# Replacing residues in a minibinder against a pyridoxamine 5'-phosphate oxidase family protein

The target is a pyridoxamine 5'-phosphate oxidase family protein from Nitrososphaerota.

Target sequence: MIQYLIDSDIPIRLACLSTSDWPAVVSLWYVYRGEKFYCATQNTAKIVKYLRCSPKCGFEIAGDRFPYRGIRGYGKASILKDKGEDILRLLVQKYFKGKETSRLYKLLLSEKHLQDEVAIEVAPVSMFEWDYKERMSDSV

Starting binder: NEEEEEKEKEELLAEMREVMEEHGMGEEFERAEDKLRSISSIDDLVKGFEILMFDPDSVDDYVASVQ

Every structure and change in binding described here is a computational prediction, with no measurement behind it.

## Design 1: E15R

According to the structural model, E15R sharply decreases binding. Glu15, in the binder's first helix, rests against target Leu104 and hydrogen-bonds to its backbone. With arginine, the binder cannot be placed reliably. Plausibly this spot needs a hydrogen-bond acceptor, and nearby target Arg103 may repel a positive charge. The starting binder remains the incumbent.

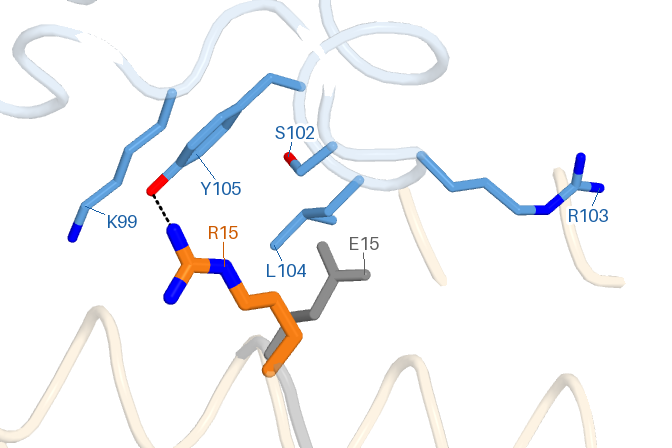
E15R near target Arg103 and Leu104, with the old side chain gray, the new one orange and target residues blue. In every panel, a dashed line is a polar contact in that particular model; the text follows the consensus of the predictions, so the two can differ.

## Design 2: V19Y/E50S

Once V19Y/E50S is in the sequence, predicted affinity is much lower. Tyr19 keeps valine's contacts with target Phe96 and Lys99 and adds a hydrogen bond to the target's Tyr95 backbone. In helix 3, Ser50 still bonds to target His113 and removes a negative charge beside target Glu117. These contacts do not explain the drop, and the replacements cannot be judged separately here. Neither is kept.

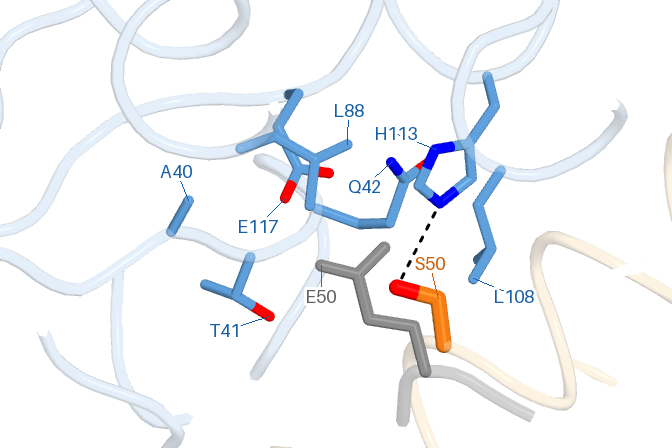
E50S beside target His113 and Glu117.

## Design 3: F54E

Consider F54E, which is expected to improve binding. Phe54, at the end of helix 3, only grazes the target's strands. Glutamate lies against target Leu28 and hydrogen-bonds to Thr41, while its backbone pairs with that of target Ser27. Binder Asp55 also gains contact with target Val26. A polar anchor seems to suit this site better than an aromatic ring. This becomes the incumbent.

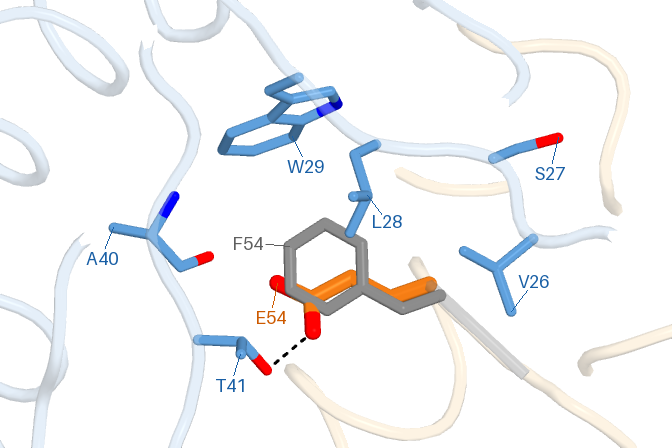
F54E among target Ser27, Leu28 and Thr41.

## Design 4: F49L

F49L in the binder greatly weakens modelled binding. Phe49, in helix 3, sits against target Leu104, and the leucine version yields no trustworthy bound arrangement. Both side chains are hydrophobic, so the ring's size or shape probably matters, whether to the interface or to the binder's own fold. Phe49 stays.

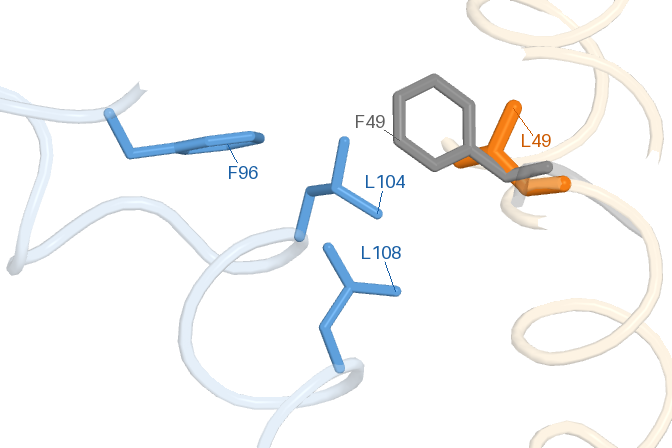
F49L facing target Phe96, Leu104 and Leu108.

## Design 5: E54L

Against the target, E54L makes for a worse predicted binder. Leucine still touches target Leu28, but loses the hydrogen bond to Thr41 and the backbone pairing with Ser27. With phenylalanine and leucine both trailing glutamate, polar bonding looks like the value of this position. Glu54 stays.

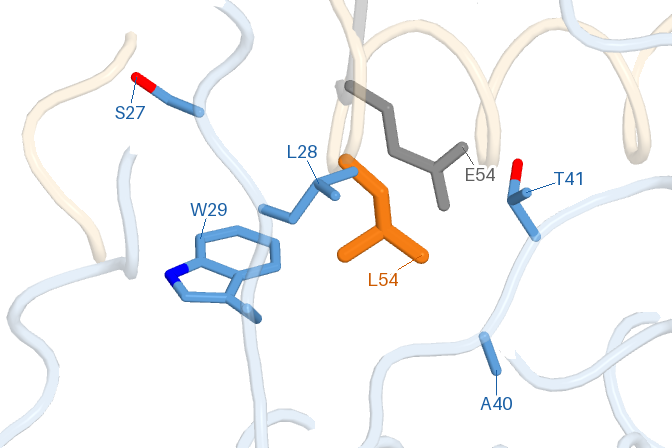
E54L next to target Ser27, Leu28 and Thr41.

## Design 6: L12F/E15N

Under L12F/E15N, computed affinity moves steeply downward. Leu12 contacts target Leu104 and Leu107, whereas Phe12 reaches only Leu104. Asn15 loses glutamate's bond to the target's Leu104 backbone and hardly meets that residue. The binder also docks differently, suggesting that this part of helix 1 helps set its orientation. Either replacement could be responsible, and both are dropped.

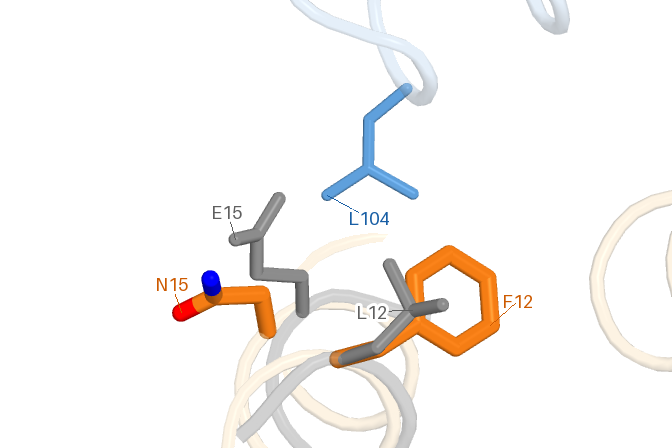
L12F/E15N at target Leu104, with the old binder overlaid on the new pose.

## Design 7: D61E

According to the structural model, D61E leaves binding essentially unaffected. Either acid in helix 4 forms a salt bridge with target Lys46, although glutamate packs less closely. A flexible lysine can presumably accommodate the extra length. The incumbent keeps Asp61.

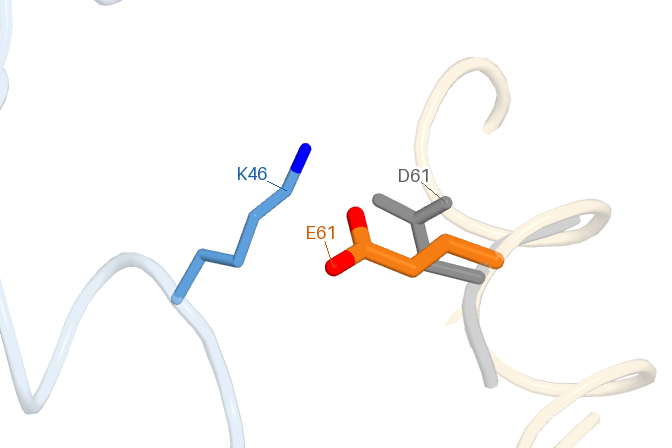
D61E opposite target Lys46.

## Design 8: M53L

Once M53L is in place, expected affinity is about the same. Methionine and leucine both lean from helix 3 onto target Trp29, so either hydrophobic shape appears adequate against the indole ring. Met53 is retained.

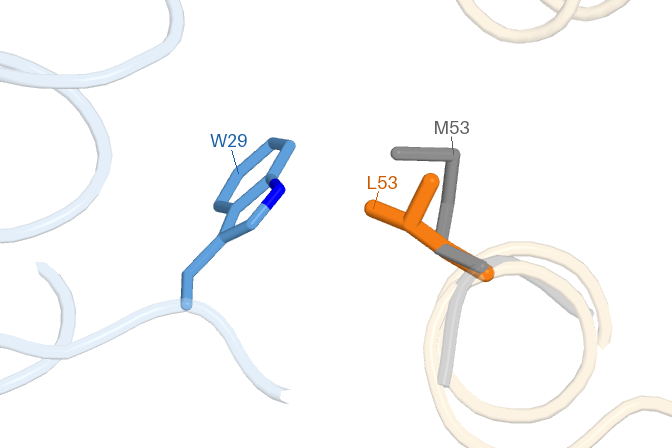
M53L against target Trp29.

## Design 9: E50A

Consider E50A, which worsens predicted binding considerably. Glu50 touches target Thr41 and His113 and hydrogen-bonds to the histidine, which alanine scarcely reaches. Binder Val46 also loses contact with target His113, and binder Glu54 loses its backbone pairing with target Ser27. Removing the like charge near target Glu117 apparently cannot make up for the lost reach. The incumbent stands.

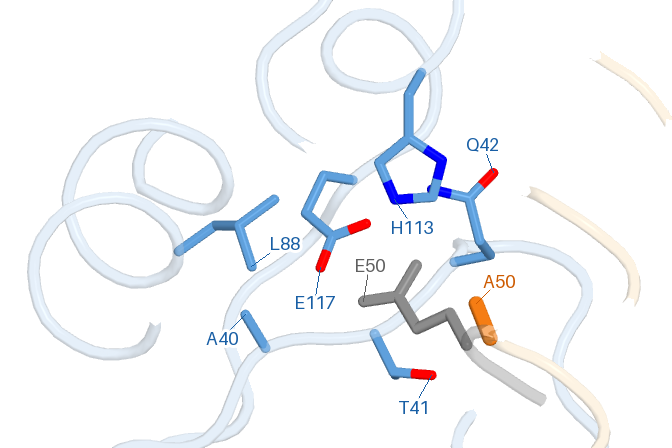
E50A near target Thr41, His113 and Glu117.

## Design 10: E50R

E50R in the binder strengthens computed binding. Arginine preserves the hydrogen bond to target His113, contacts Leu108 and bonds to the Ala40 backbone. Where glutamate faced a like charge, it forms a salt bridge with target Glu117. Length combined with complementary charge is the likely benefit. Binder Ser58 also gains a hydrogen bond to target Lys46. The incumbent now carries E50R/F54E.

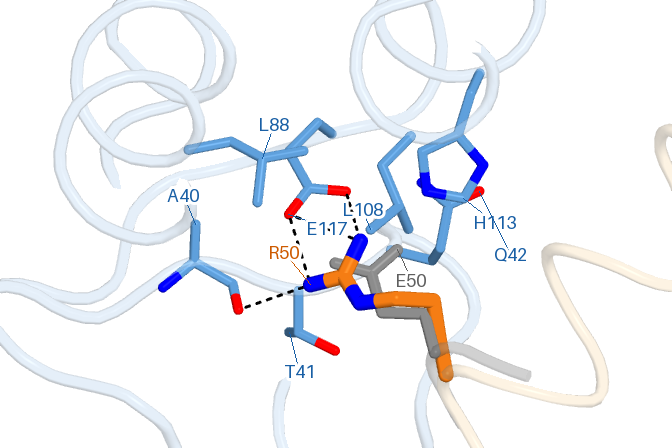
E50R among target Ala40, Leu108, His113 and Glu117.

## Design 11: E22V/S58T

Against the target, E22V/S58T makes for a binder of much the same predicted strength. Val22, in helix 1, gives up the salt bridge to target Lys99. Thr58, in helix 4, touches target Lys46 without serine's hydrogen bond. New hydrogen bonds from binder Glu15 to target Ser102 and binder His23 to target Trp29 may compensate. Neither replacement is carried forward.

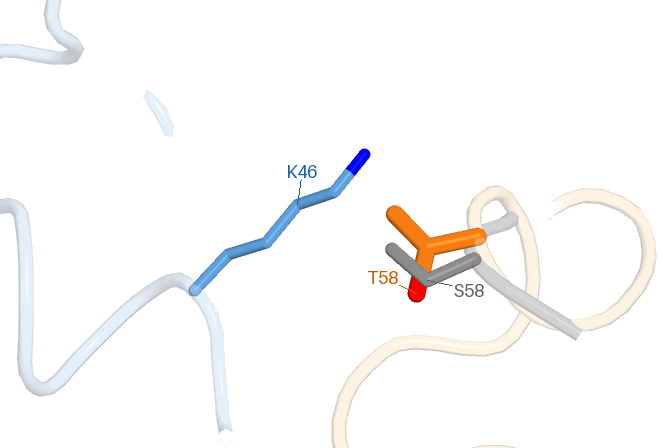
S58T beside target Lys46.

## Design 12: D61E

Under D61E, now alongside binder Arg50, modelled affinity hardly moves. The salt bridge to target Lys46 survives again, although binder Ser58 no longer packs against that lysine. The acid's length seems unimportant, and the incumbent is unchanged.

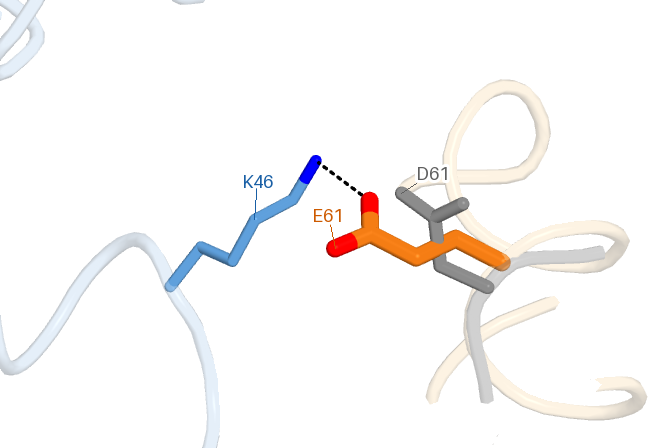
D61E with target Lys46.

## Design 13: R50S

According to the structural model, R50S decreases binding severely. Serine only brushes target Leu108 and His113, and arginine's bonds to target Ala40, His113 and Glu117 disappear. As with alanine, the side chain is probably too short to fill the site. Arg50 stays.

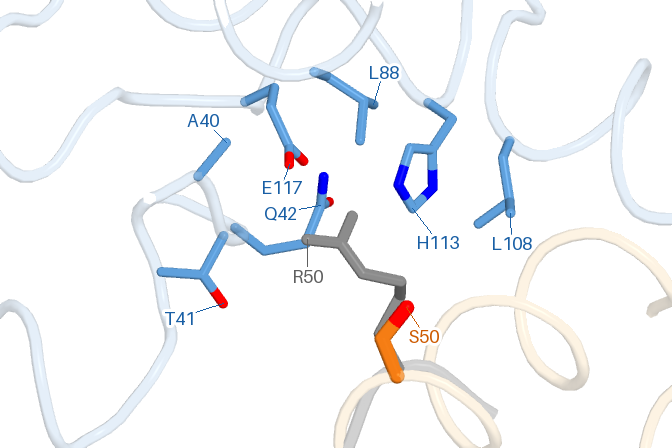
R50S near target Ala40, Leu108, His113 and Glu117.

## Design 14: H23K/R50S

Once H23K/R50S is introduced, predicted affinity is far lower. In helix 1, His23 makes only glancing contact, while Lys23 meets target Ser27 and Trp29 and bonds to the Ser27 backbone. Ser50 bonds to target His113 but lacks arginine's links to Ala40 and Glu117. Binder Glu54 also loses its hydrogen bonds to target Ser27 and Thr41. The lysine's new contacts do not rescue serine at 50, and the pair is discarded.

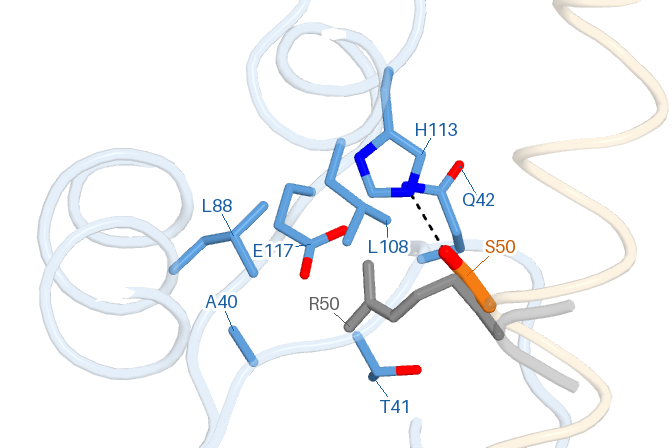
R50S, from the paired replacement, near target Ala40, His113 and Glu117.

## Design 15: E8D/L12I

Consider E8D/L12I, which is expected to leave binding largely alone. In helix 1, Asp8 keeps the salt bridge to target Arg103 but loses a backbone hydrogen bond. Ile12 holds target Leu107 while releasing Leu104, and binder Glu15 gains contact with target Ser102. Conserving charge and aliphatic character seems sufficient here. The incumbent keeps Glu8 and Leu12.

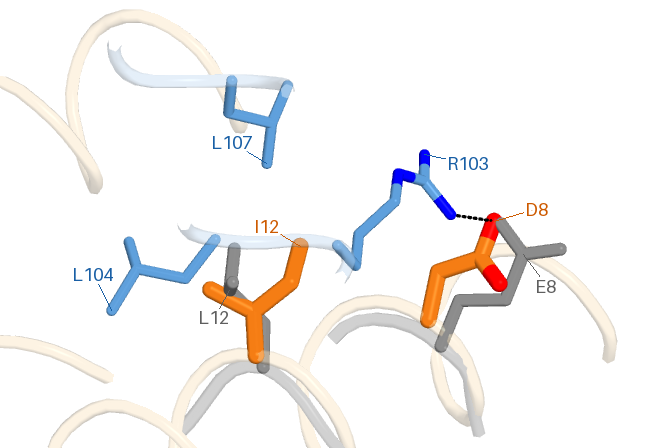
E8D/L12I along target Arg103, Leu104 and Leu107.

## Design 16: E15F/V46L

E15F/V46L in the binder weakens computed binding drastically. Phe15 still touches target Leu104, but loses the bond to its backbone and the contact with Arg103. In helix 3, Leu46 adds target Leu108 to valine's contacts with Leu107 and His113, while binder Arg50 loses touch with Leu108. Either the missing glutamate or crowding by leucine could be the cause. Both replacements are dropped.

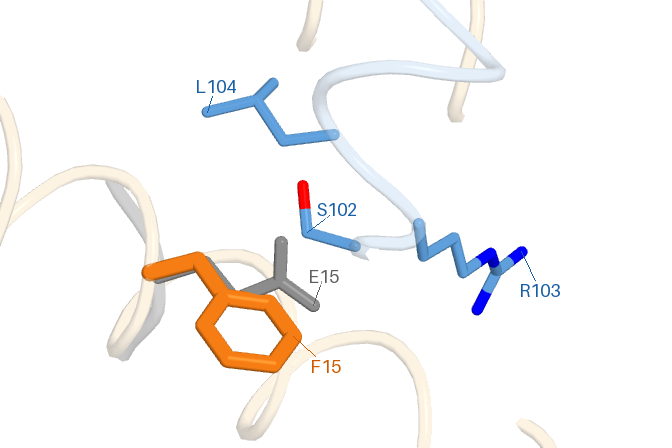
E15F beside target Ser102, Arg103 and Leu104.

## Design 17: D43P

Against the target, D43P makes for a roughly unchanged binder in the prediction. Proline maintains contact with target Lys112 but cannot form aspartate's salt bridge, suggesting that the bridge contributes little. The position is early in helix 3, where proline is generally easier to accommodate. Asp43 remains.

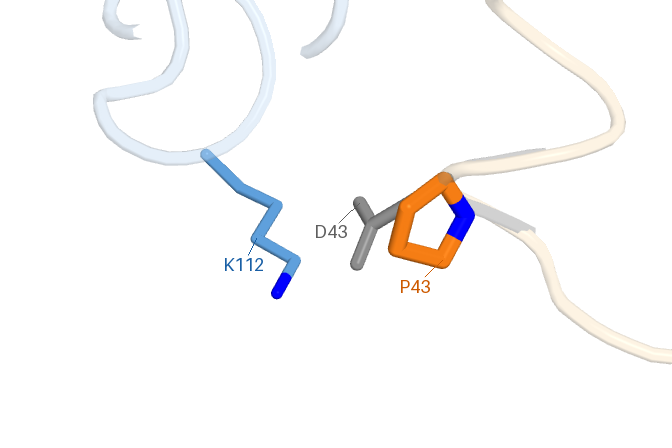
D43P next to target Lys112.

## Design 18: V19H/D61E

Under V19H/D61E, predicted affinity moves upward. His19, in helix 1, keeps valine's contact with target Phe96 but not Lys99, and Glu61 retains the salt bridge to target Lys46. Elsewhere, binder Val46 regains target Leu108 and binder Arg50 meets target Trp29. D61E alone is neutral on this same incumbent, which points to His19, by itself or together with Glu61. Its direct contacts do not explain the gain, so better seating of helix 3 is only a possibility. Both replacements are kept.

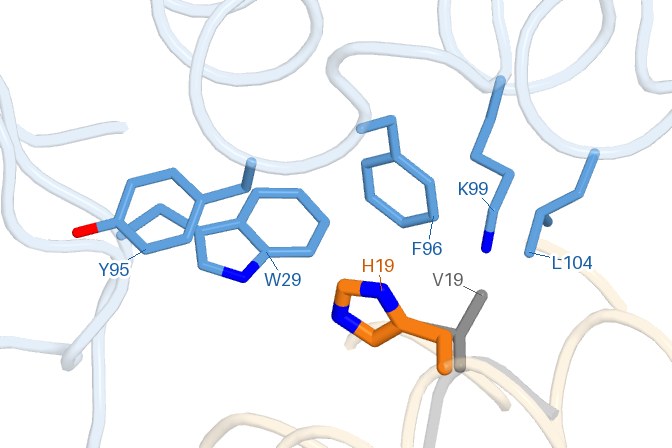
V19H near target Trp29, Phe96 and Lys99.

## What this target wants from a binder

The best design carries V19H/E50R/F54E/D61E. It is predicted to bind far better than the start, with a confidently modelled interface.

Final binder: NEEEEEKEKEELLAEMREHMEEHGMGEEFERAEDKLRSISSIDDLVKGFRILMEDPDSVDEYVASVQ

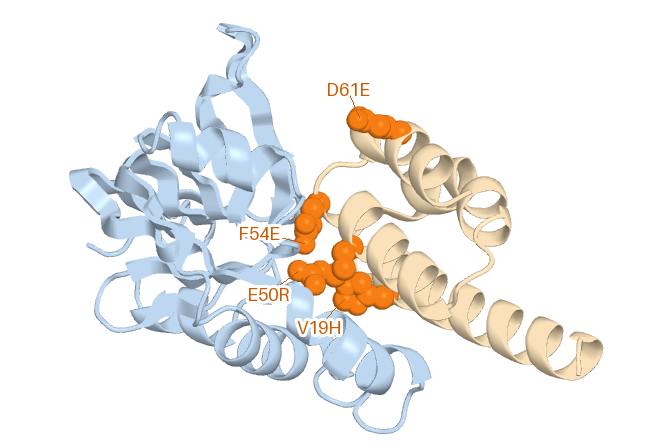
The final complex, with the target pale blue, the binder pale orange and the V19H/E50R/F54E/D61E side chains as orange spheres.

The predictions favor polar anchors on binder helix 3: a long, positive Arg50 reaching target Ala40, His113 and Glu117, and Glu54 bonding to target Ser27 and Thr41. They also favor aromatic Phe49, which joins aliphatic binder residues 12, 16 and 46 in covering target Phe96, Leu104, Leu107 and Leu108. On helix 1, the preferred design has Glu15 at the target's Arg103 and Leu104 backbone and His19 against target Phe96.

Avoid short side chains at binder position 50, hydrophobic ones at 54 and leucine at 49. Every design replacing Glu15 also fares much worse, although only arginine is tested alone. Binder positions 8, 22, 43, 53, 58 and 61 tolerate the replacements tried, with little expected change in binding.